Biochemist: The starting design is a 72-residue minibinder against a molybdopterin oxidoreductase from the Terrabacteria group.

Target: MEKMLVCIQCPQGCKLTVSHSGEGVSVTGNKCPRGASYAQQELINPCRTLTTTVRTAFVDFPLLPVRTLGEIPLKSVFGAMGEISRLVVKKRLRPGDVVLEKLYNTDVALIATDDMTMGEKYAKGSEDYGRDGILS

Starting design: SRRRMRRRLRRLLRKLGLEDMREQFEDQMDEMSDSKAEEMLRGLEEAVRDPSITTFEVGGDRYDFGALRAIR

A model of the two together, with the target as the first chain:
């Protein structure tokens, strides 16, 4: 029922105490209204970056690491994972490429964090860095 | 019963280091049929027994609780 946060809304870094009681949510320690709003938001609607994997159509690269480009509400994470579990990436992507423009019910994109073209380099013998350079 | 399932879930989340996601897991389980909720609980129990397991499936959908552990 009581949490301690450090406000990130200004350089002061106020130490905030957020409590939930029968009368509602209260915030102390803030020097301005933005600190109170920040603390209430973290208590009511926490947001986080989601990093996970998505299936691909490629036998040599069955799971592609992905992350949200920004934060999504914790309450949206299961819905987002359900959507991700139903995707199959059918194009060779590189880090930063967009997998989905709008993840689930958010305005946050899902992007690739690994390079799907590395398997092709190993497989076809046009390897840019050669086996000896990597394996030694 | 759902009350026993909820208690079981809370125990599993403690063992897996997922107590900060308790509300989200409980909300998800409340939306599931009994058979799907049991499927989720069994997946979490397997992850307690085998630390290399980081996903579970419910109704064919894959959920990455390893990602939930690392969420920040």
């Amino acid at each position: 029922m009581e949490k301690m946060l450090v406000c990130i809304q200004c350089p002061q870094g106020c130490k905030l105490t957020v409590s939930h009681s029968g009368e509602g949510v209260s915030v102390t320690g803030n020097k301005c209204p933005r600190g109170a709003s920040y603390a209430q938001q973290e208590l009511i609607n926490p947001c986080r970056t989601l990093t996970t994997t998505v299936r691909t159509a490629f036998v040599d690269f069955p799971l592609l690491p992905v992350r949200t480009l920004g934060e999504i509400p914790l309450k949206s994470v299961f819905g987002a994972m359900g959507e991700i579990s139903r995707l199959v990436v059918k194009k060779r992507l590189r880090p930063g490429d967009v997998v989905l423009e709008k993840l689930y019910n958010t305005d946050v994109a899902l992007i690739a964090t690994d390079d799907m073209t590395m398997g092709e380099k190993y497989a076809k013998g046009s390897e840019d860095y050669g086996r000896d350079g990597i394996l030694s | 019963s759902r009350r026993r399932m909820r208690r079981r879930l809370r125990r599993l989340l403690r063992k897996l280091g997922l107590e900060d996601m308790r509300e989200q897991f409980e909300d998800q389980m409340d939306e599931m049929s009994d058979s799907k909720a049991e499927e989720m609980l069994r997946g979490l129990e397997e992850a307690v027994r085998d630390p290399s397991i980081t996903t579970f499936e419910v109704g064919g959908d894959r959920y990455d609780f390893g990602a939930l552990r690392a969420i920040r």

How does it sit?

Structural biologist: Every structure and outcome here is computed, with no binding measurement behind it. The binder's Q24, F25, Q28, Y63 and L68 gather around F78 on a helical face of the target. Binder M21 and Q24 meet target L74, Y63 and L68 reach target M81, and I71 lies against target R48 and V77. At a target strand, T52 is hydrogen-bonded to binder D64 and touches binder A67. Binder D61 forms a salt bridge with target R86.

Biochemist: Call the best design so far the parent. What does A67R+I71F do?

Structural biologist: It is predicted to be severely damaging. The mutant cannot be placed reliably, so its contacts are unknown. Larger side chains might crowd target T52 or the site by target R48 and V77, but neither substitution is isolated.

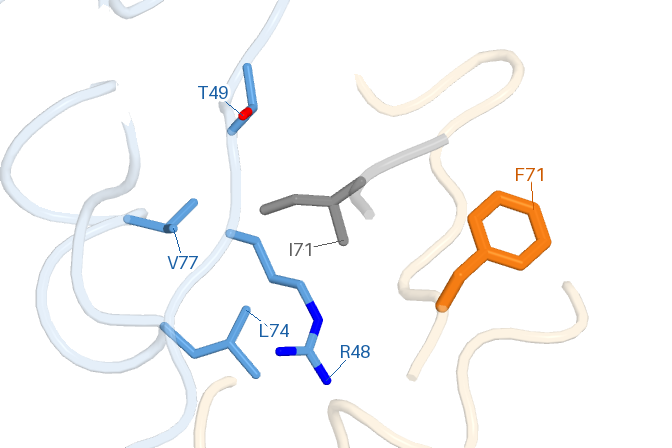
I71F overlaid on the parent's pose, with the old side chain gray, the new one orange, and target R48, L74 and V77 blue. Dashes in these pictures mark polar contacts in a single prediction; the text follows the consensus of the predictions, so the two can differ.

Biochemist: And Q28F+E57D?

Structural biologist: Predicted affinity is much higher, and this becomes the parent. Phenylalanine replaces glutamine against target F78, plausibly a better partner for an aromatic ring. E57 grazes target R55, whereas D57 has no lasting contact. The gain belongs to the pair.

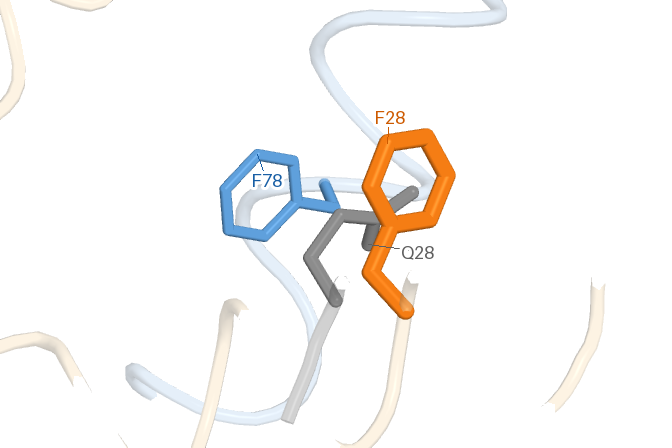
Q28F beside target F78.

Biochemist: What about F25Y+R62K?

Structural biologist: The calculation strongly disfavors it and finds no dependable pose. In the parent, F25 touches target F78 and R62 hydrogen-bonds to target T53. An added hydroxyl might be costly to bury, or lysine might miss that bond.

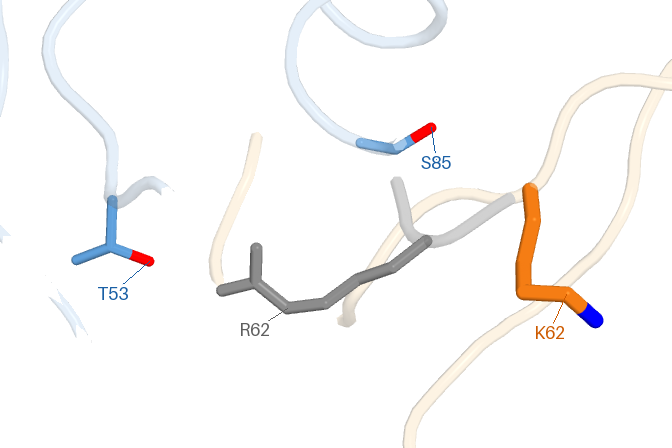
R62K with target T53 and S85.

Biochemist: How does I71M fare?

Structural biologist: It is expected to enhance affinity and is carried forward. In this parent, isoleucine touches only target R48. Methionine also reaches target L50, L74 and V77 and makes a backbone hydrogen bond with R48, suggesting that a flexible, unbranched chain fits this largely hydrophobic patch. Binder R62 gains a backbone hydrogen bond with target S85.

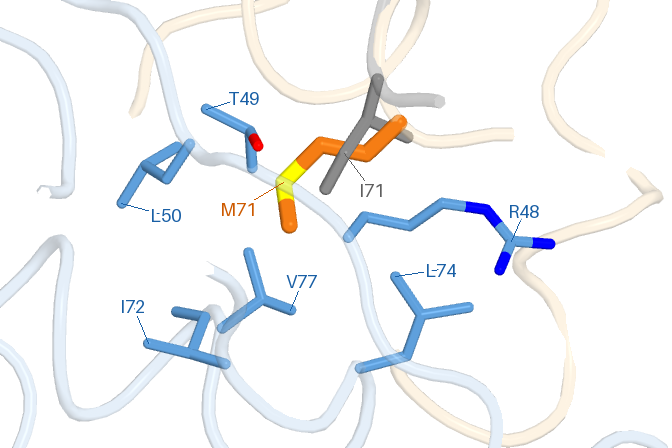
I71M among target R48, L50, L74 and V77.

Biochemist: Then Y63L+M71W?

Structural biologist: By the model, it is far less likely to bind, and its placement is uncertain. The parent's Y63 covers target F78, M81 and G82. Leucine may cover too little, or tryptophan may be too bulky for methionine's site.

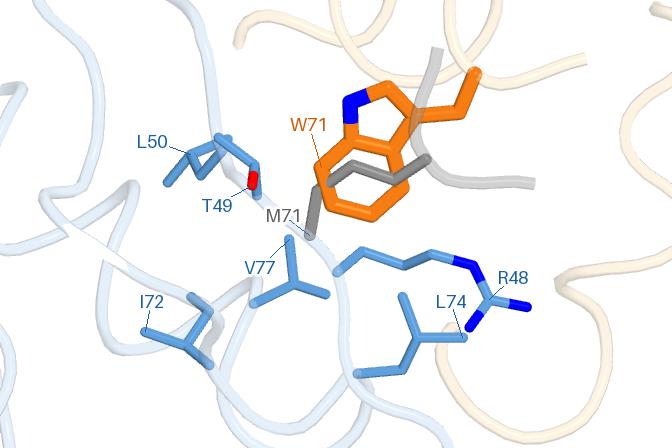
M71W overlaid on the parent's pose, near target R48, L50, L74 and V77.

Biochemist: What happens with Q24L+F65I?

Structural biologist: The pair is predicted to be advantageous and joins the parent. Q24 touches target L74 alone, while L24 extends to target K75, V77 and F78, a surface that should suit leucine. Binder R62 gains hydrogen bonds to target T53. Neither residue at binder position 65 holds a target contact, though an indirect contribution is possible.

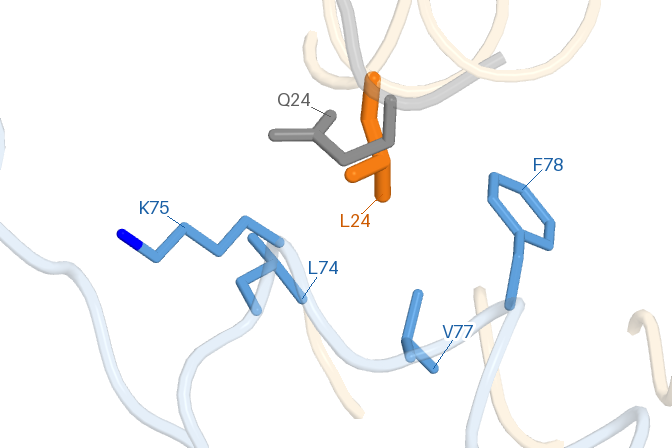
Q24L with target L74, K75, V77 and F78.

Biochemist: And F25K+D64L?

Structural biologist: Predicted affinity is far lower, with no trustworthy pose. Lysine would bring charge beside target F78, and leucine cannot make aspartate's side-chain hydrogen bond to target T52. Either could matter.

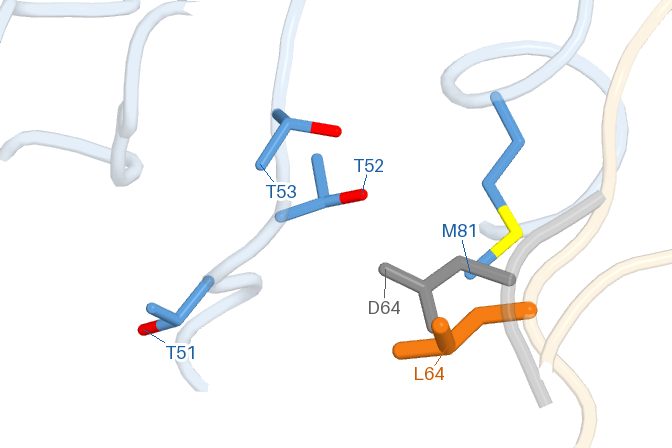
D64L overlaid on the parent's pose, near target T52, T53 and M81.

Biochemist: What about F28R+D64M?

Structural biologist: It is expected to reduce affinity sharply, and no clear arrangement emerges. It trades a ring against target F78 for a charge and removes the carboxylate bonded to target T52. Their effects cannot be separated here.

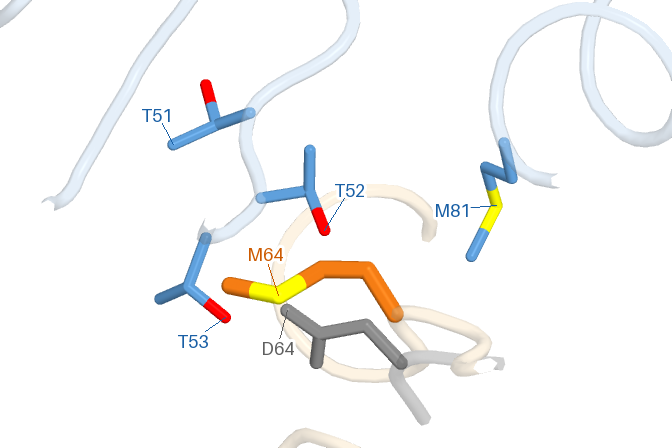
D64M with target T52, T53 and M81.

Biochemist: What does G66E do?

Structural biologist: It is predicted to be tolerated, with no real gain, so the parent stays. Neither glycine nor glutamate keeps contact with the target, which may explain the indifference.

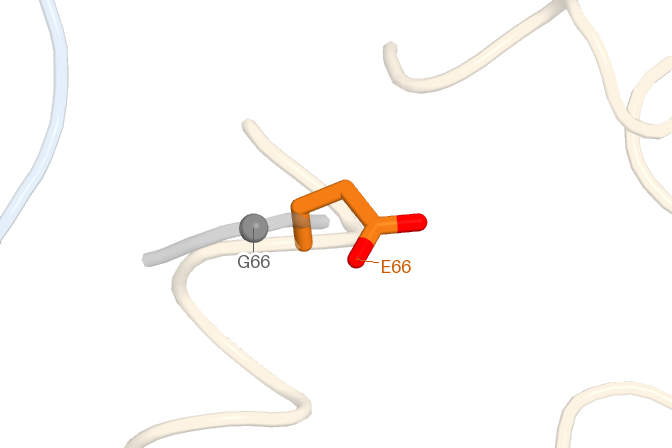
G66E, with no target residue near enough to draw.

Biochemist: And R62N+L68S?

Structural biologist: This mutant is heavily disfavored by the calculation and cannot be positioned with confidence. In the parent, R62 bonds to target T53 and S85, and L68 rests against target V77, F78 and M81. Asparagine has less reach, and small, polar serine would probably leave that hydrophobic surface uncovered.

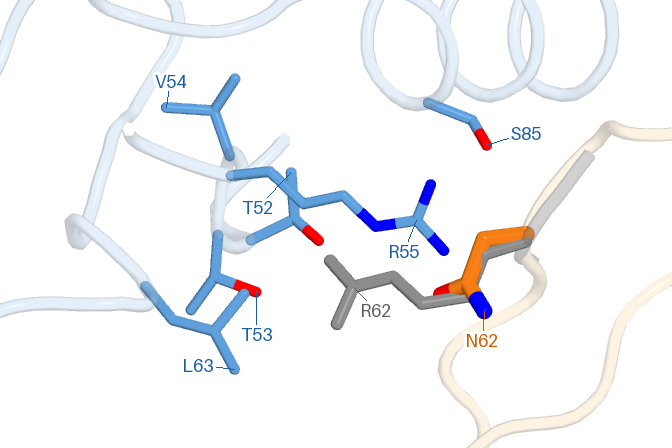
R62N overlaid on the parent's pose, near target T53, R55 and S85.

Biochemist: How about A67L?

Structural biologist: Predicted affinity is lower. Leucine presses against target L50, T52 and M81, which alanine only brushes, and binder D61 gains packing with target R86. But binder M21 leaves target L74, and R62 loses its bonds to target T53. The added bulk may shift the binder, costing more than it adds.

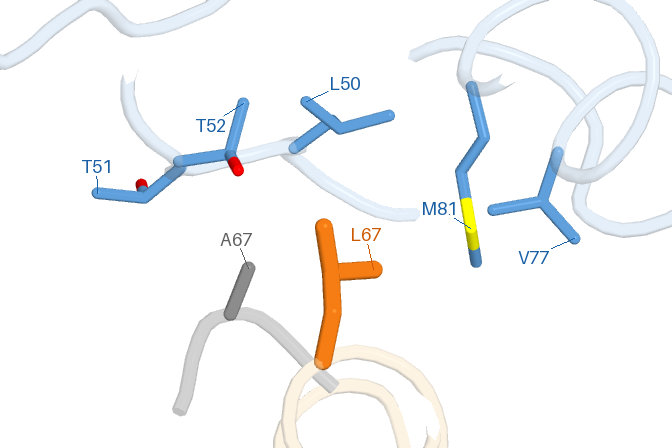
A67L with target L50, T52 and M81.

Biochemist: And E23K+D64L?

Structural biologist: It is predicted to be damaging. Binder position 23 has no stable target contact either way. L64 merely skims target T52, T53 and M81, without aspartate's hydrogen bond, and M21 loses target L74. The missing bond is a plausible cause, though the charge reversal could contribute.

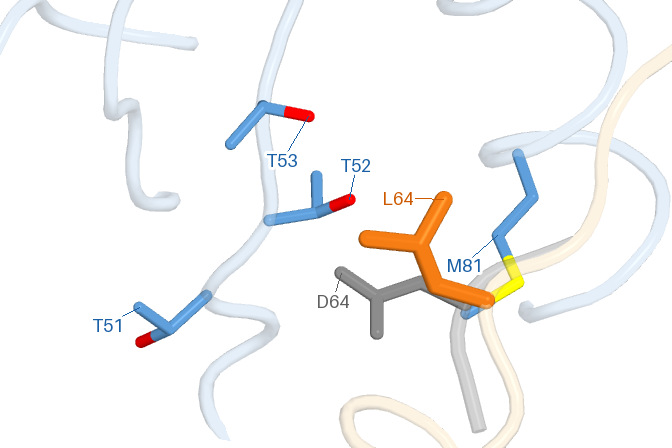
D64L beside target T51, T52, T53 and M81.

Biochemist: What happens with Y63E?

Structural biologist: The model makes binding much less likely and offers no reliable pose. Tyrosine's ring lies across target F78, M81 and G82, a nonpolar surface where a carboxylate is presumably costly to bury.

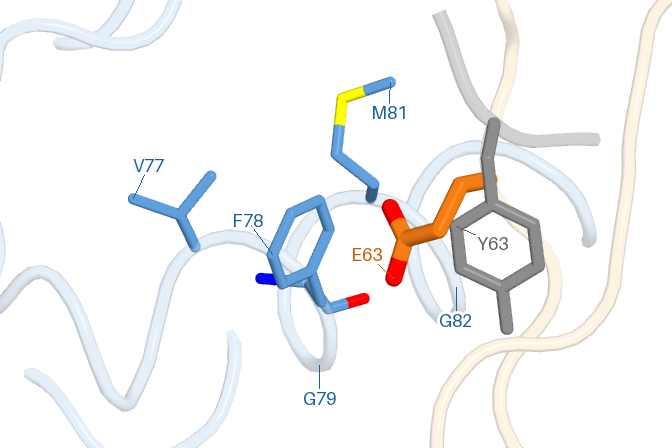
Y63E with target F78, M81 and G82.

Biochemist: And L24Y?

Structural biologist: Predicted affinity is about the same, so leucine stays. Tyrosine keeps target L74 and K75 but loses V77 and F78, while binder D61 gains packing with target R86. The contacts do not clearly explain the tie.

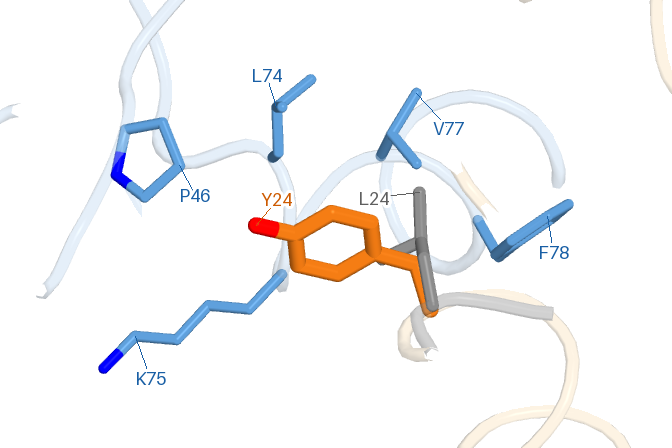
L24Y with target L74, K75, V77 and F78.

Biochemist: How does F28E+S35E fare?

Structural biologist: The calculation disfavors it. E28 still touches target F78, but binder Y63 loses target M81 and G82. Binder position 35 makes no lasting contact before or after. Glutamate may be a poor partner for the target's ring and unsettle nearby packing.

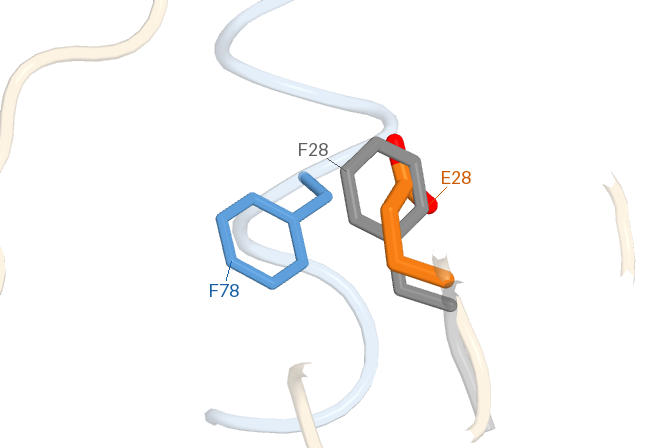
F28E beside target F78.

Biochemist: What about F25V+D64L?

Structural biologist: It is expected to reduce affinity. V25 still meets target F78, and L64 meets target T52 without the hydrogen bond. Binder M21, L24 and L68 lose target L74, K75 and V77, respectively. That suggests a looser fit, which either substitution could cause.

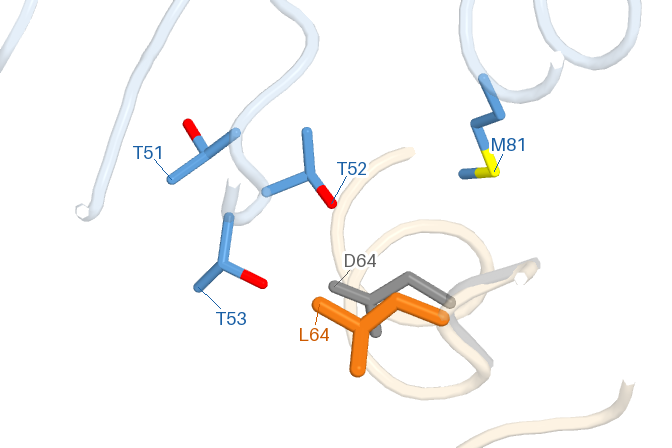
D64L near target T52, T53 and M81.

Biochemist: And F28E+D50N?

Structural biologist: It is less likely to bind, by the model, despite a new salt bridge from binder D57 to target R55. Again E28 stays against target F78 while Y63 loses target M81 and G82. Binder position 50 holds no target contact either way. The repeated pattern points to F28E, although it never appears alone.

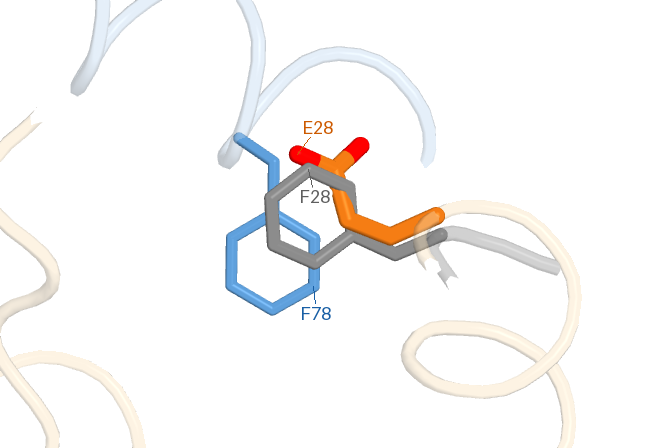
F28E with target F78.

Biochemist: What does R62N do by itself?

Structural biologist: It is predicted to be neutral, and the parent keeps arginine. Asparagine loses the bonds to target T53 but retains the backbone hydrogen bond with target S85, so the former seem dispensable. This implicates L68S in the R62N+L68S result, alone or through the combination.

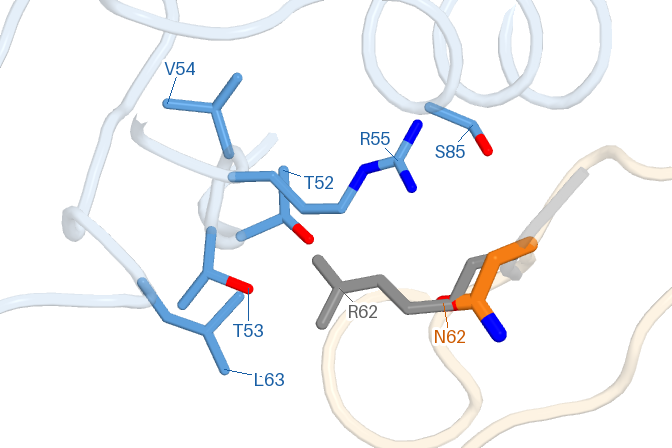
R62N with target T53, R55 and S85.

Biochemist: Which design ranks best overall?

Structural biologist: The one carrying Q24L+Q28F+E57D+F65I+I71M. Its predicted affinity is far higher than the starting design's, and its interface is modelled with confidence.

Final design: SRRRMRRRLRRLLRKLGLEDMRELFEDFMDEMSDSKAEEMLRGLEEAVRDPSITTFDVGGDRYDIGALRAMR

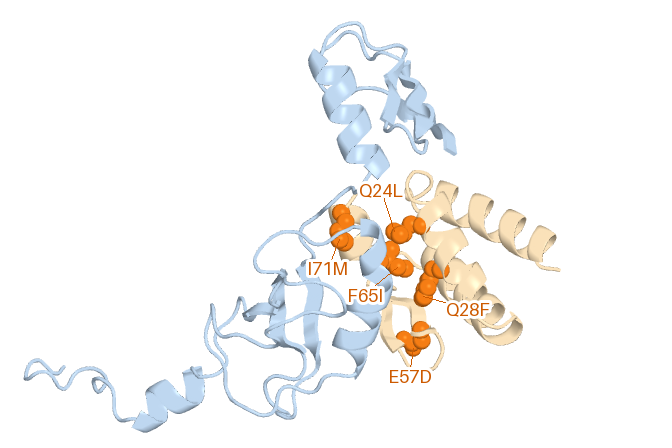
The final complex, with the target pale blue, the binder pale orange, and side chains that differ from the start as orange spheres.

Biochemist: So what does this target want from a binder?

Structural biologist: The predictions favor hydrophobic cover around target F78, V77 and M81. On the binder, that means aromatic F25, F28 and Y63, leucine at 68, and leucine or tyrosine at 24, with a flexible methionine at 71 reaching target L50 and L74. They also favor a small residue at 67 and probably aspartate at 64 for bonding to target T52, though that evidence comes only from paired substitutions. Binder position 62 accepts arginine or asparagine.

They argue against charge at 63 and bulk at 67. Less certainly, because the substitutions come in pairs, they disfavor charge at 25 or 28, serine at 68, and large rings at 71.